# Fitting a minibinder to a DUF695 protein

The site on this DUF695 domain-containing protein from Stenotrophomonas posed a problem of mixed chemistry. Aromatic and aliphatic side chains lay beside both acids and arginines, so an 89-residue minibinder had to cover nonpolar surface while accommodating charges of either sign.

Target sequence: MNPVNAATRVIAELLADDRWAIAHGFQDGCPRILRYRDAISQELGRSEHQHLVLIRWSYPEAEGKEGLPSTTSLDEMSQFEDALLAAVERPLADVLVSAVTGQGQRIWALYVRSPTAFSEKFRDVHAPGDGYPIEVGIWMDPDWGYFFNEILGAID

Starting binder: MKLELIIYFKTDDGEEPIRVLEISDARLYERIVIRLIQLGLIEIVRDRDEVPEDRYKPLSKEEAFKELARIFGEEISPEEVERALERIR

Computed backbone of the complex, before any changes:
Amino acid sequence: MNPVNAATRVIAELLADDRWAIAHGFQDGCPRILRYRDAISQELGRSEHQHLVLIRWSYPEAEGKEGLPSTTSLDEMSQFEDALLAAVERPLADVLVSAVTGQGQRIWALYVRSPTAFSEKFRDVHAPGDGYPIEVGIWMDPDWGYFFNEILGAID
Amino acid sequence: MKLELIIYFKTDDGEEPIRVLEISDARLYERIVIRLIQLGLIEIVRDRDEVPEDRYKPLSKEEAFKELARIFGEEISPEEVERALERIR
């Protein structure tokens, strides 16, 4: 019996559908832009993806630009995101679910199958000592509480 | 509460202005929104009633076309933009 195949097929459908939405807010006097997968529901079979990875990119921001990134920072983050998805989403079926930009940082959120496998592939994206302005954290989140409560909750 | 991106300019028949460009790529849409906010061309509000009318300064049609052409990386004539707006109706 192969219960893993059933869970993988559900996530594979989410990745193939690749539906995203944009929401934005004005809280604490600063703009915040949320980009998130809007096809994720409580019925998604996600038992194989129990680890949340948050990647925070701290970008320099000129005063008066409301905490949003420069064009240079946008280009760098776009190239980083391309490399990230090529390294972990396509080959491992790890799932990027959101990217939130504002107040001097962008935070990517992924649910991953194996923190060890993620970390090995992530070295192809970010080698230690290459000077990227990122911090990475990994947590257990089997119910995807970060996505449903922090991301969708911020949208209302 | 969902906040709306609103781009204001008048159409020939008085319909509501196009609020958001129809972009199939969410990453491109994100970049456009961020750039427009930084240029002071749009403002995020929680509710339309929160927009301070005495501080609102809408772009002229020419200015809006110029900024849209720059964002899309190509020159778009005012007539082409106007035709596209009419088709969205």
């Amino acid at each position: 019996m192969n219960p893993v195949n059933a869970a993988t097929r559900v996530i594979a459908e989410l990745l193939a559908d690749d539906r995203w939405a944009i929401a934005h807010g004005f809280q604490d006097g600063c703009p915040r832009i949320l980009r998130y997968r809007d096809a994720i529901s409580q019925e998604l079979g996600r038992s194989e993806h129990q680890h949340l990875v948050l990647i925070r990119w701290s970008y320099p921001e000129a005063e008066g630009k409301e905490g949003l990134p420069s064009t240079t920072s946008l280009d760098e983050m776009s190239q980083f995101e391309d490399a990230l998805l090529a390294a972990v989403e396509r080959p491992l079926a790890d799932v990027l679910v959101s990217a939130v930009t504002g107040q001097g940082q962008r935070i990517w959120a992924l649910y991953v199958r194996s923190p060890t496998a993620f970390s090995e592939k992530f070295r192809d994206v970010h080698a230690p000592g290459d000077g990227y302005p990122i911090e990475v954290g990994i947590w257990m989140d089997p119910d995807w509480g970060y996505f449903f409560n922090e991301i969708l909750g911020a949208i209302d | 509460m969902k906040l709306e991106l609103i781009i204001y300019f008048k159409t020939d028949d008085g319909e509501e202005p196009i609020r958001v460009l129809e972009i199939s790529d969410a990453r491109l849409y994100e970049r456009i929104v961020i750039r427009l906010i930084q240029l002071g061309l749009i403002e995020i509000v929680r509710d339309r009633d929160e927009v301070p009318e005495d501080r609102y300064k809408p772009l002229s049609k020419e200015e809006a076309f110029k900024e849209l052409a720059r964002i899309f990386g190509e020159e778009i004539s005012p007539e082409e933009v106007e035709r596209a707006l009419e088709r969205i109706r």

All structures were computed rather than measured, so every effect on binding is a prediction. Each round altered the best design so far, called the parent.

## Round 1: V to K at position 33, I to V at 44

Binder V33, on the first helix, grazed target I33, while strand residue I44 packed against target H24 and F26. Checked in silico, the pair looked like an upgrade and was kept. K33 packed against and hydrogen-bonded to H24, and binder M1 reached target R19, perhaps outweighing V44's loss of steady contact.

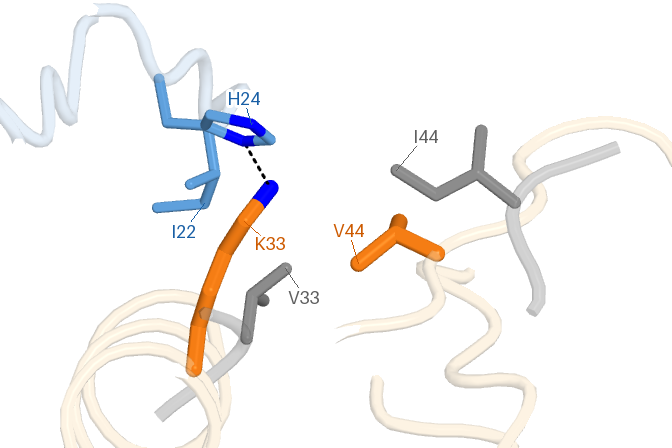
V to K at 33 and I to V at 44 near target I22 and H24, with old side chains gray, new ones orange and target residues blue. The close-ups each come from a single predicted structure, whose polar contacts are dashed; some don't hold up in repeat predictions, and the text doesn't count them.

## Round 2: Y to V at position 29, E to N at 30, R to H at 31

Along the same helix, Y29 touched target I22, E30 formed salt bridges with target R35 and R106, and R31 met target L74 and D75. Predicted binding was far looser than the parent's. No reliable pose emerged, but removing two complementary charges was a plausible cause.

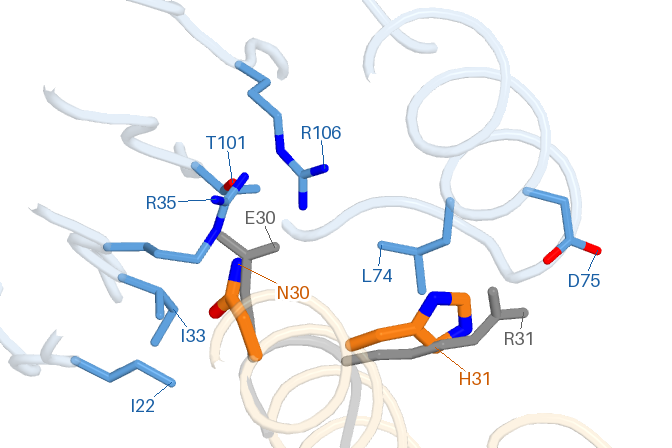
E to N at 30 and R to H at 31 near target R35, R106 and D75.

## Round 3: A to R at position 26, R to K at 27, E to K at 30

Binder A26 rested against target W20 and R35. R27 bonded to target S78, E81 and D82, and E30 paired with the target arginines. Swapping in these residues gave a much weaker predicted binder, without a dependable pose. Added positive charge near target R35 probably caused repulsion.

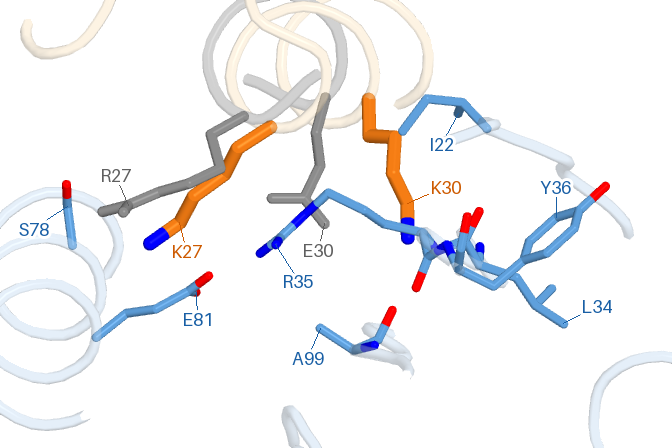
R to K at 27 and E to K at 30 near target R35, S78 and E81.

## Round 4: K to A at position 33, I to E at 37, Q to A at 38

Binder K33 bonded to target H24, I37 packed against target P31, I33 and L68, and Q38 bonded to the backbone of target L68 and P69. In silico this looked like a wash, and the parent stayed. All three replacements only brushed the target; a new hydrogen bond from binder Y29 to H24 may have compensated.

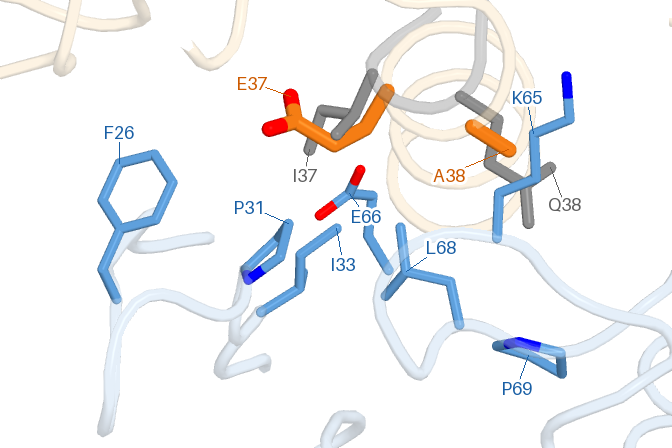
I to E at 37 and Q to A at 38 near target P31, L68 and P69.

## Round 5: A to L at position 26, R to E at 31, E to D at 75

Binder A26 touched target W20 and R35, R31 paired with target D75, and second-helix E75 grazed target T71. The variant was predicted to bind more loosely than the parent. Its pose was uncertain, though an acid at 31 would presumably repel target D75.

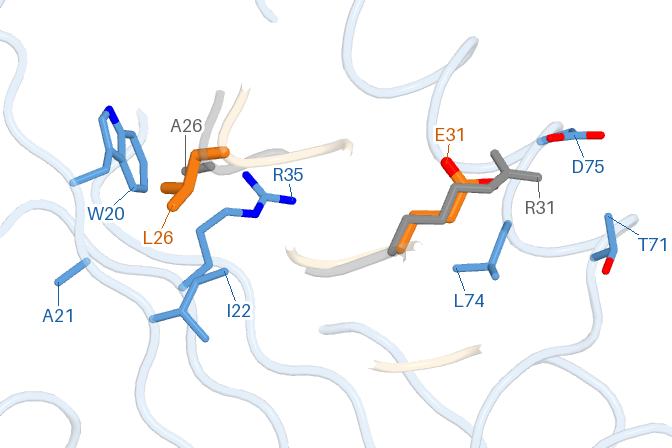
A to L at 26 and R to E at 31 near target W20 and D75.

## Round 6: Y to P at position 29, E to I at 75

Binder Y29 lay against target I22, while E75 scarcely reached target T71. These substitutions left a far weaker modelled binder with no convincing pose. Proline, lacking a backbone NH, may have distorted the contact helix.

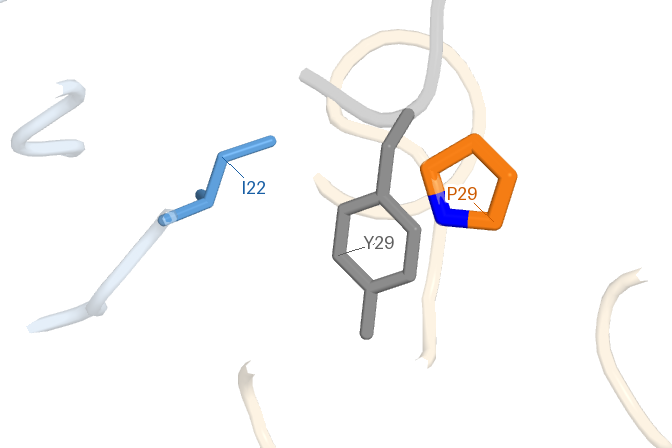
Y to P at 29 beside target I22.

## Round 7: M to L at position 1, E to F at 30

Binder M1 touched target R19, and E30 bridged target R35 and R106. The computed result was a large downgrade, with no settled pose. Phenylalanine added bulk and could not replace the salt bridges, which seemed the likelier cause.

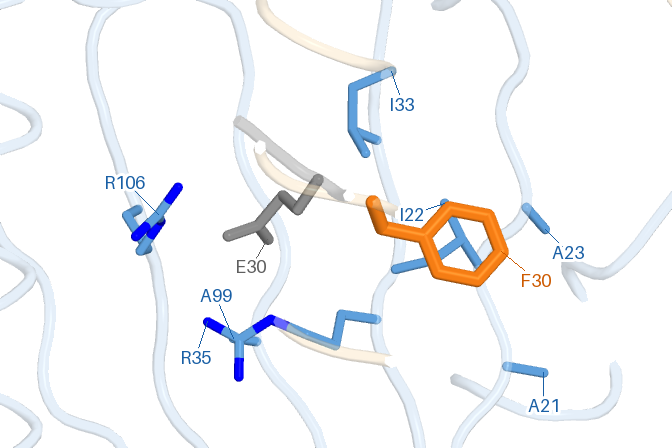
E to F at 30 near target I22, R35 and R106.

## Round 8: L to A at position 39, V to S at 45, R to A at 83

These binder residues, in the first helix, a loop and the third helix, had no steady target contact. Predicted binding was tighter, and the variant became the parent. The replacements made no steady contact either, so contacts did not explain the gain.

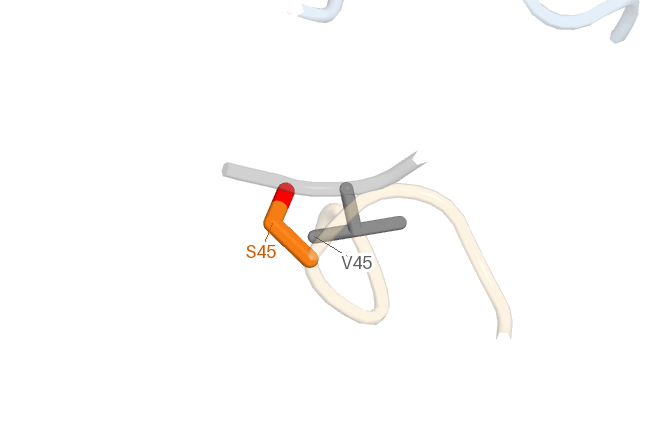
V to S at 45, with no target residue close enough to draw.

## Round 9: L to Y at position 3, Y to V at 8, L to M at 59

On the binder's first strand, L3 grazed target W20 and I22; Y8 and loop residue L59 had no steady partners. Swapping in all three gave a stronger predicted binder, which was carried forward. Y3 packed against both target residues and hydrogen-bonded to the W20 backbone. Its ring and hydroxyl plausibly helped, although it was never tested alone.

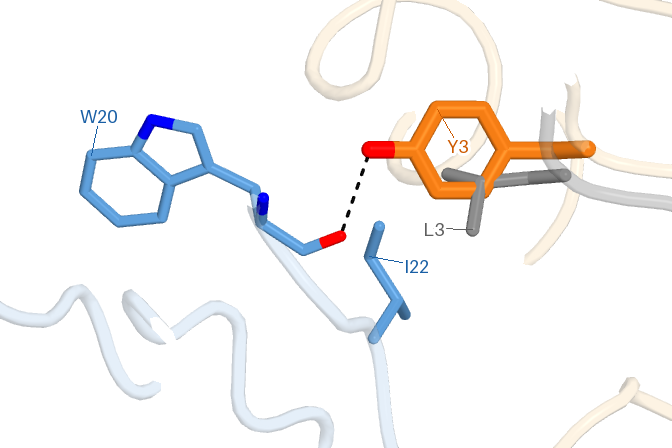
L to Y at 3 beside target W20 and I22.

## Round 10: M to D at position 1, E to D at 30, Q to D at 38

Binder M1 met target R19, E30 paired with target R35 and R106, and Q38 lay along target K65, L68 and P69. In silico this was a severe downgrade, lacking a trustworthy pose. D30 kept the charge but may have been too short, and aspartate generally suits helices poorly.

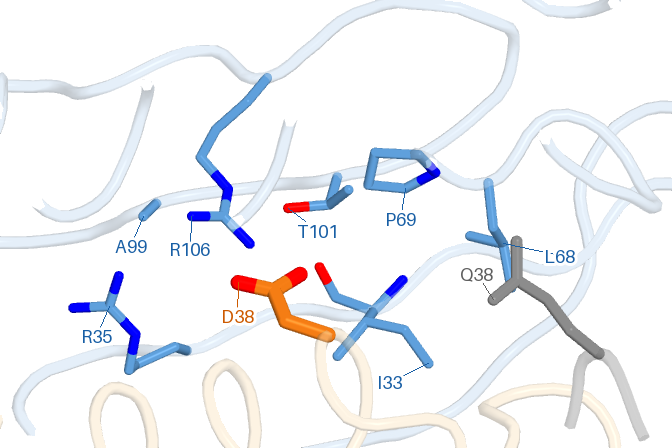
Q to D at 38 near target L68 and P69.

## Round 11: A to D at position 26, R to Q at 27, D to N at 47

Binder A26 touched target W20, R27 bonded to target S78, E81 and D82, and loop residue D47 had no steady partner. Binding was predicted to be looser than the parent's. D26 gained a salt bridge to target R35, but Q27 retained only a bond to S78. The new ion pair apparently could not repay those lost.

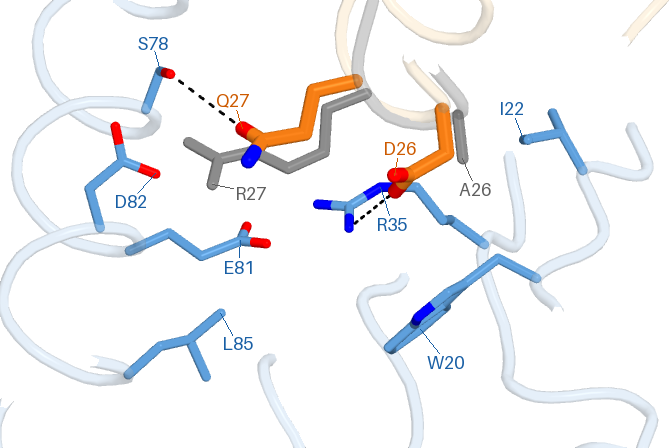
A to D at 26 and R to Q at 27 near target R35, S78, E81 and D82.

## Round 12: R to M at position 35, R to Y at 46, R to K at 55

Binder R35 packed against target T71, and R46 had no steady partner. Loop residue R55 touched target F26, bonded to the G29 backbone and paired with E66. The substitutions left a much weaker predicted binder. M35 only skimmed T71 and L74, K55 kept just F26, and binder Y3 lost target I22. These losses may have added up.

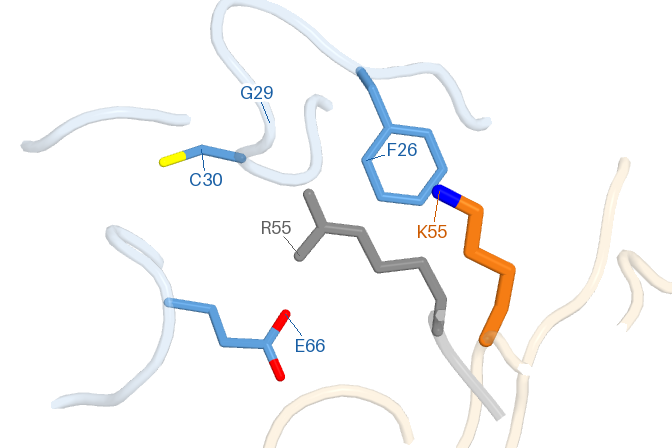
R to K at 55 near target F26, G29 and E66.

## Round 13: Y to F at position 29, R to Q at 35, R to Q at 55

Binder Y29 touched target I22, binder R35 met target T71, and R55 engaged target F26, G29 and E66. Modelling indicated a large downgrade. F29 preserved its packing, whereas Q35 and Q55 made only glancing contacts, casting suspicion on the two arginine replacements.

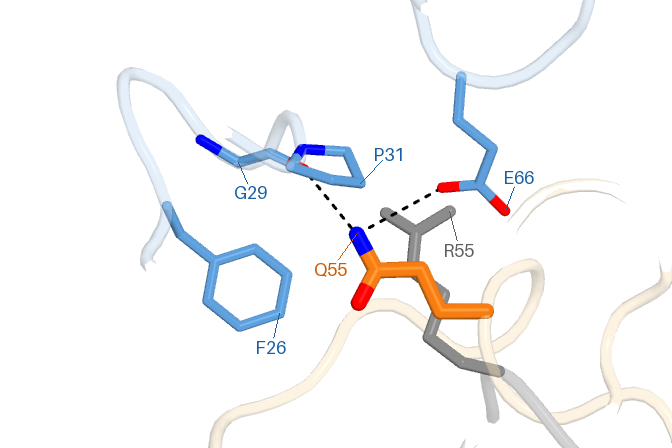
R to Q at 55 near target F26, G29 and E66.

## Round 14: R to L at position 27, E to Q at 30, K to M at 57

Binder R27 paired with target E81 and D82, E30 with target R35 and R106, and loop residue K57 with target E66. Predicted binding was far looser than the parent's. L27 packed against target R35, Q30 hydrogen-bonded to it and T101, and M57 lost contact. Neutral contacts seemed poor replacements for salt bridges.

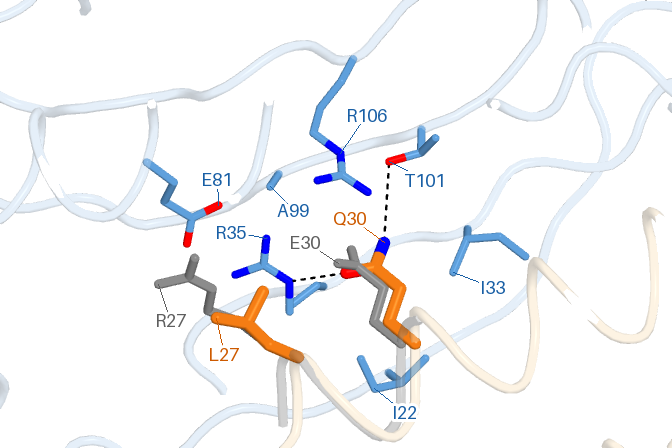
R to L at 27 and E to Q at 30 near target R35, E81 and R106.

## Round 15: R to N at position 31, D to S at 49

Binder R31 met target L74 and D75, while loop residue D49 touched target H24. Swapping in the pair weakened predicted binding. N31 kept L74 but lost the salt bridge, and S49 lost contact. Binder R27 also released target E81, and binder R35 left T71, suggesting that the disturbance spread along the helix.

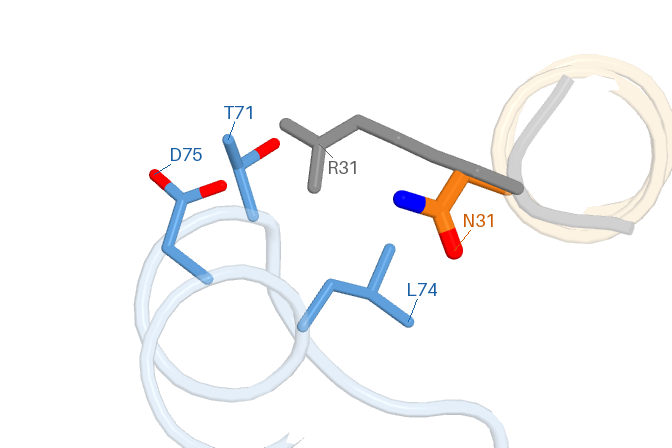
R to N at 31 near target T71, L74 and D75.

## Round 16: Q to A at position 38, E to T at 43, R to K at 55

Binder Q38 bonded to the backbone of target L68 and P69, strand residue E43 had no steady partner, and R55 engaged target F26, G29 and E66. In silico this looked like an upgrade, and it was kept. A38 still packed against L68, T43 grazed target H24, K55 held F26 and G29, and binder I34 gained target I33. With polar bonds lost, contacts explained the gain poorly, but lysine at 55 now seemed unlikely to be the sole cause of round 12's decline.

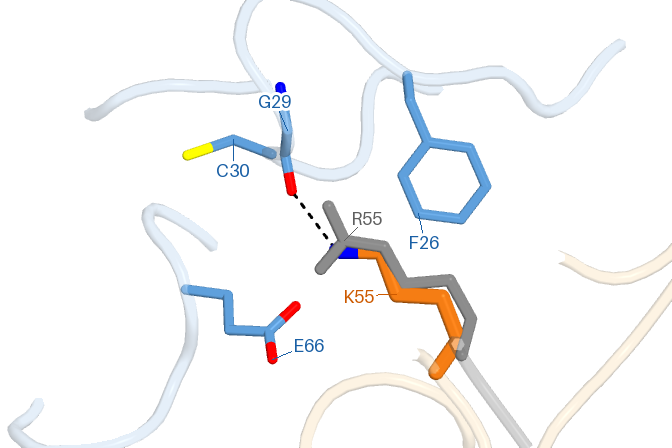
R to K at 55 beside target F26, G29 and E66.

## What this target wants from a binder

The best design combined the substitutions of rounds 1, 8, 9 and 16. It had a confidently modelled interface and was predicted to bind far better than the start.

Final binder: MKYELIIVFKTDDGEEPIRVLEISDARLYERIKIRLIAAGLITVSRDRDEVPEDKYKPMSKEEAFKELARIFGEEISPEEVEAALERIR

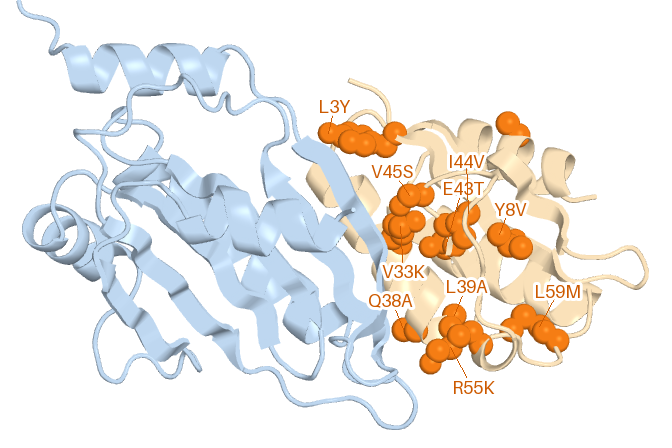
The final complex, with the target pale blue, the binder pale orange and substituted side chains as orange spheres.

The predictions favored long, complementary charges on the binder's first helix: R27 facing target E81 and D82, E30 facing target R35 and R106, and R31 facing target D75. Every variant altering one of these fared worse, although always with accompanying substitutions.

Around them, the models favored a small A26 against target W20, aromatic Y3 and Y29 against target I22, and aliphatic I34 and I37 against target I33 and L68. Binder R35 appeared worth keeping beside target T71, while alanine sufficed at 38. In the binder's loop, a basic residue at 55 suited target F26 and G29, and K57 paired with target E66.

The predictions argued against proline within the contact helix, extra positive charge near the target arginines, and shortening, neutralizing or reversing the charges at binder positions 27, 30 and 31.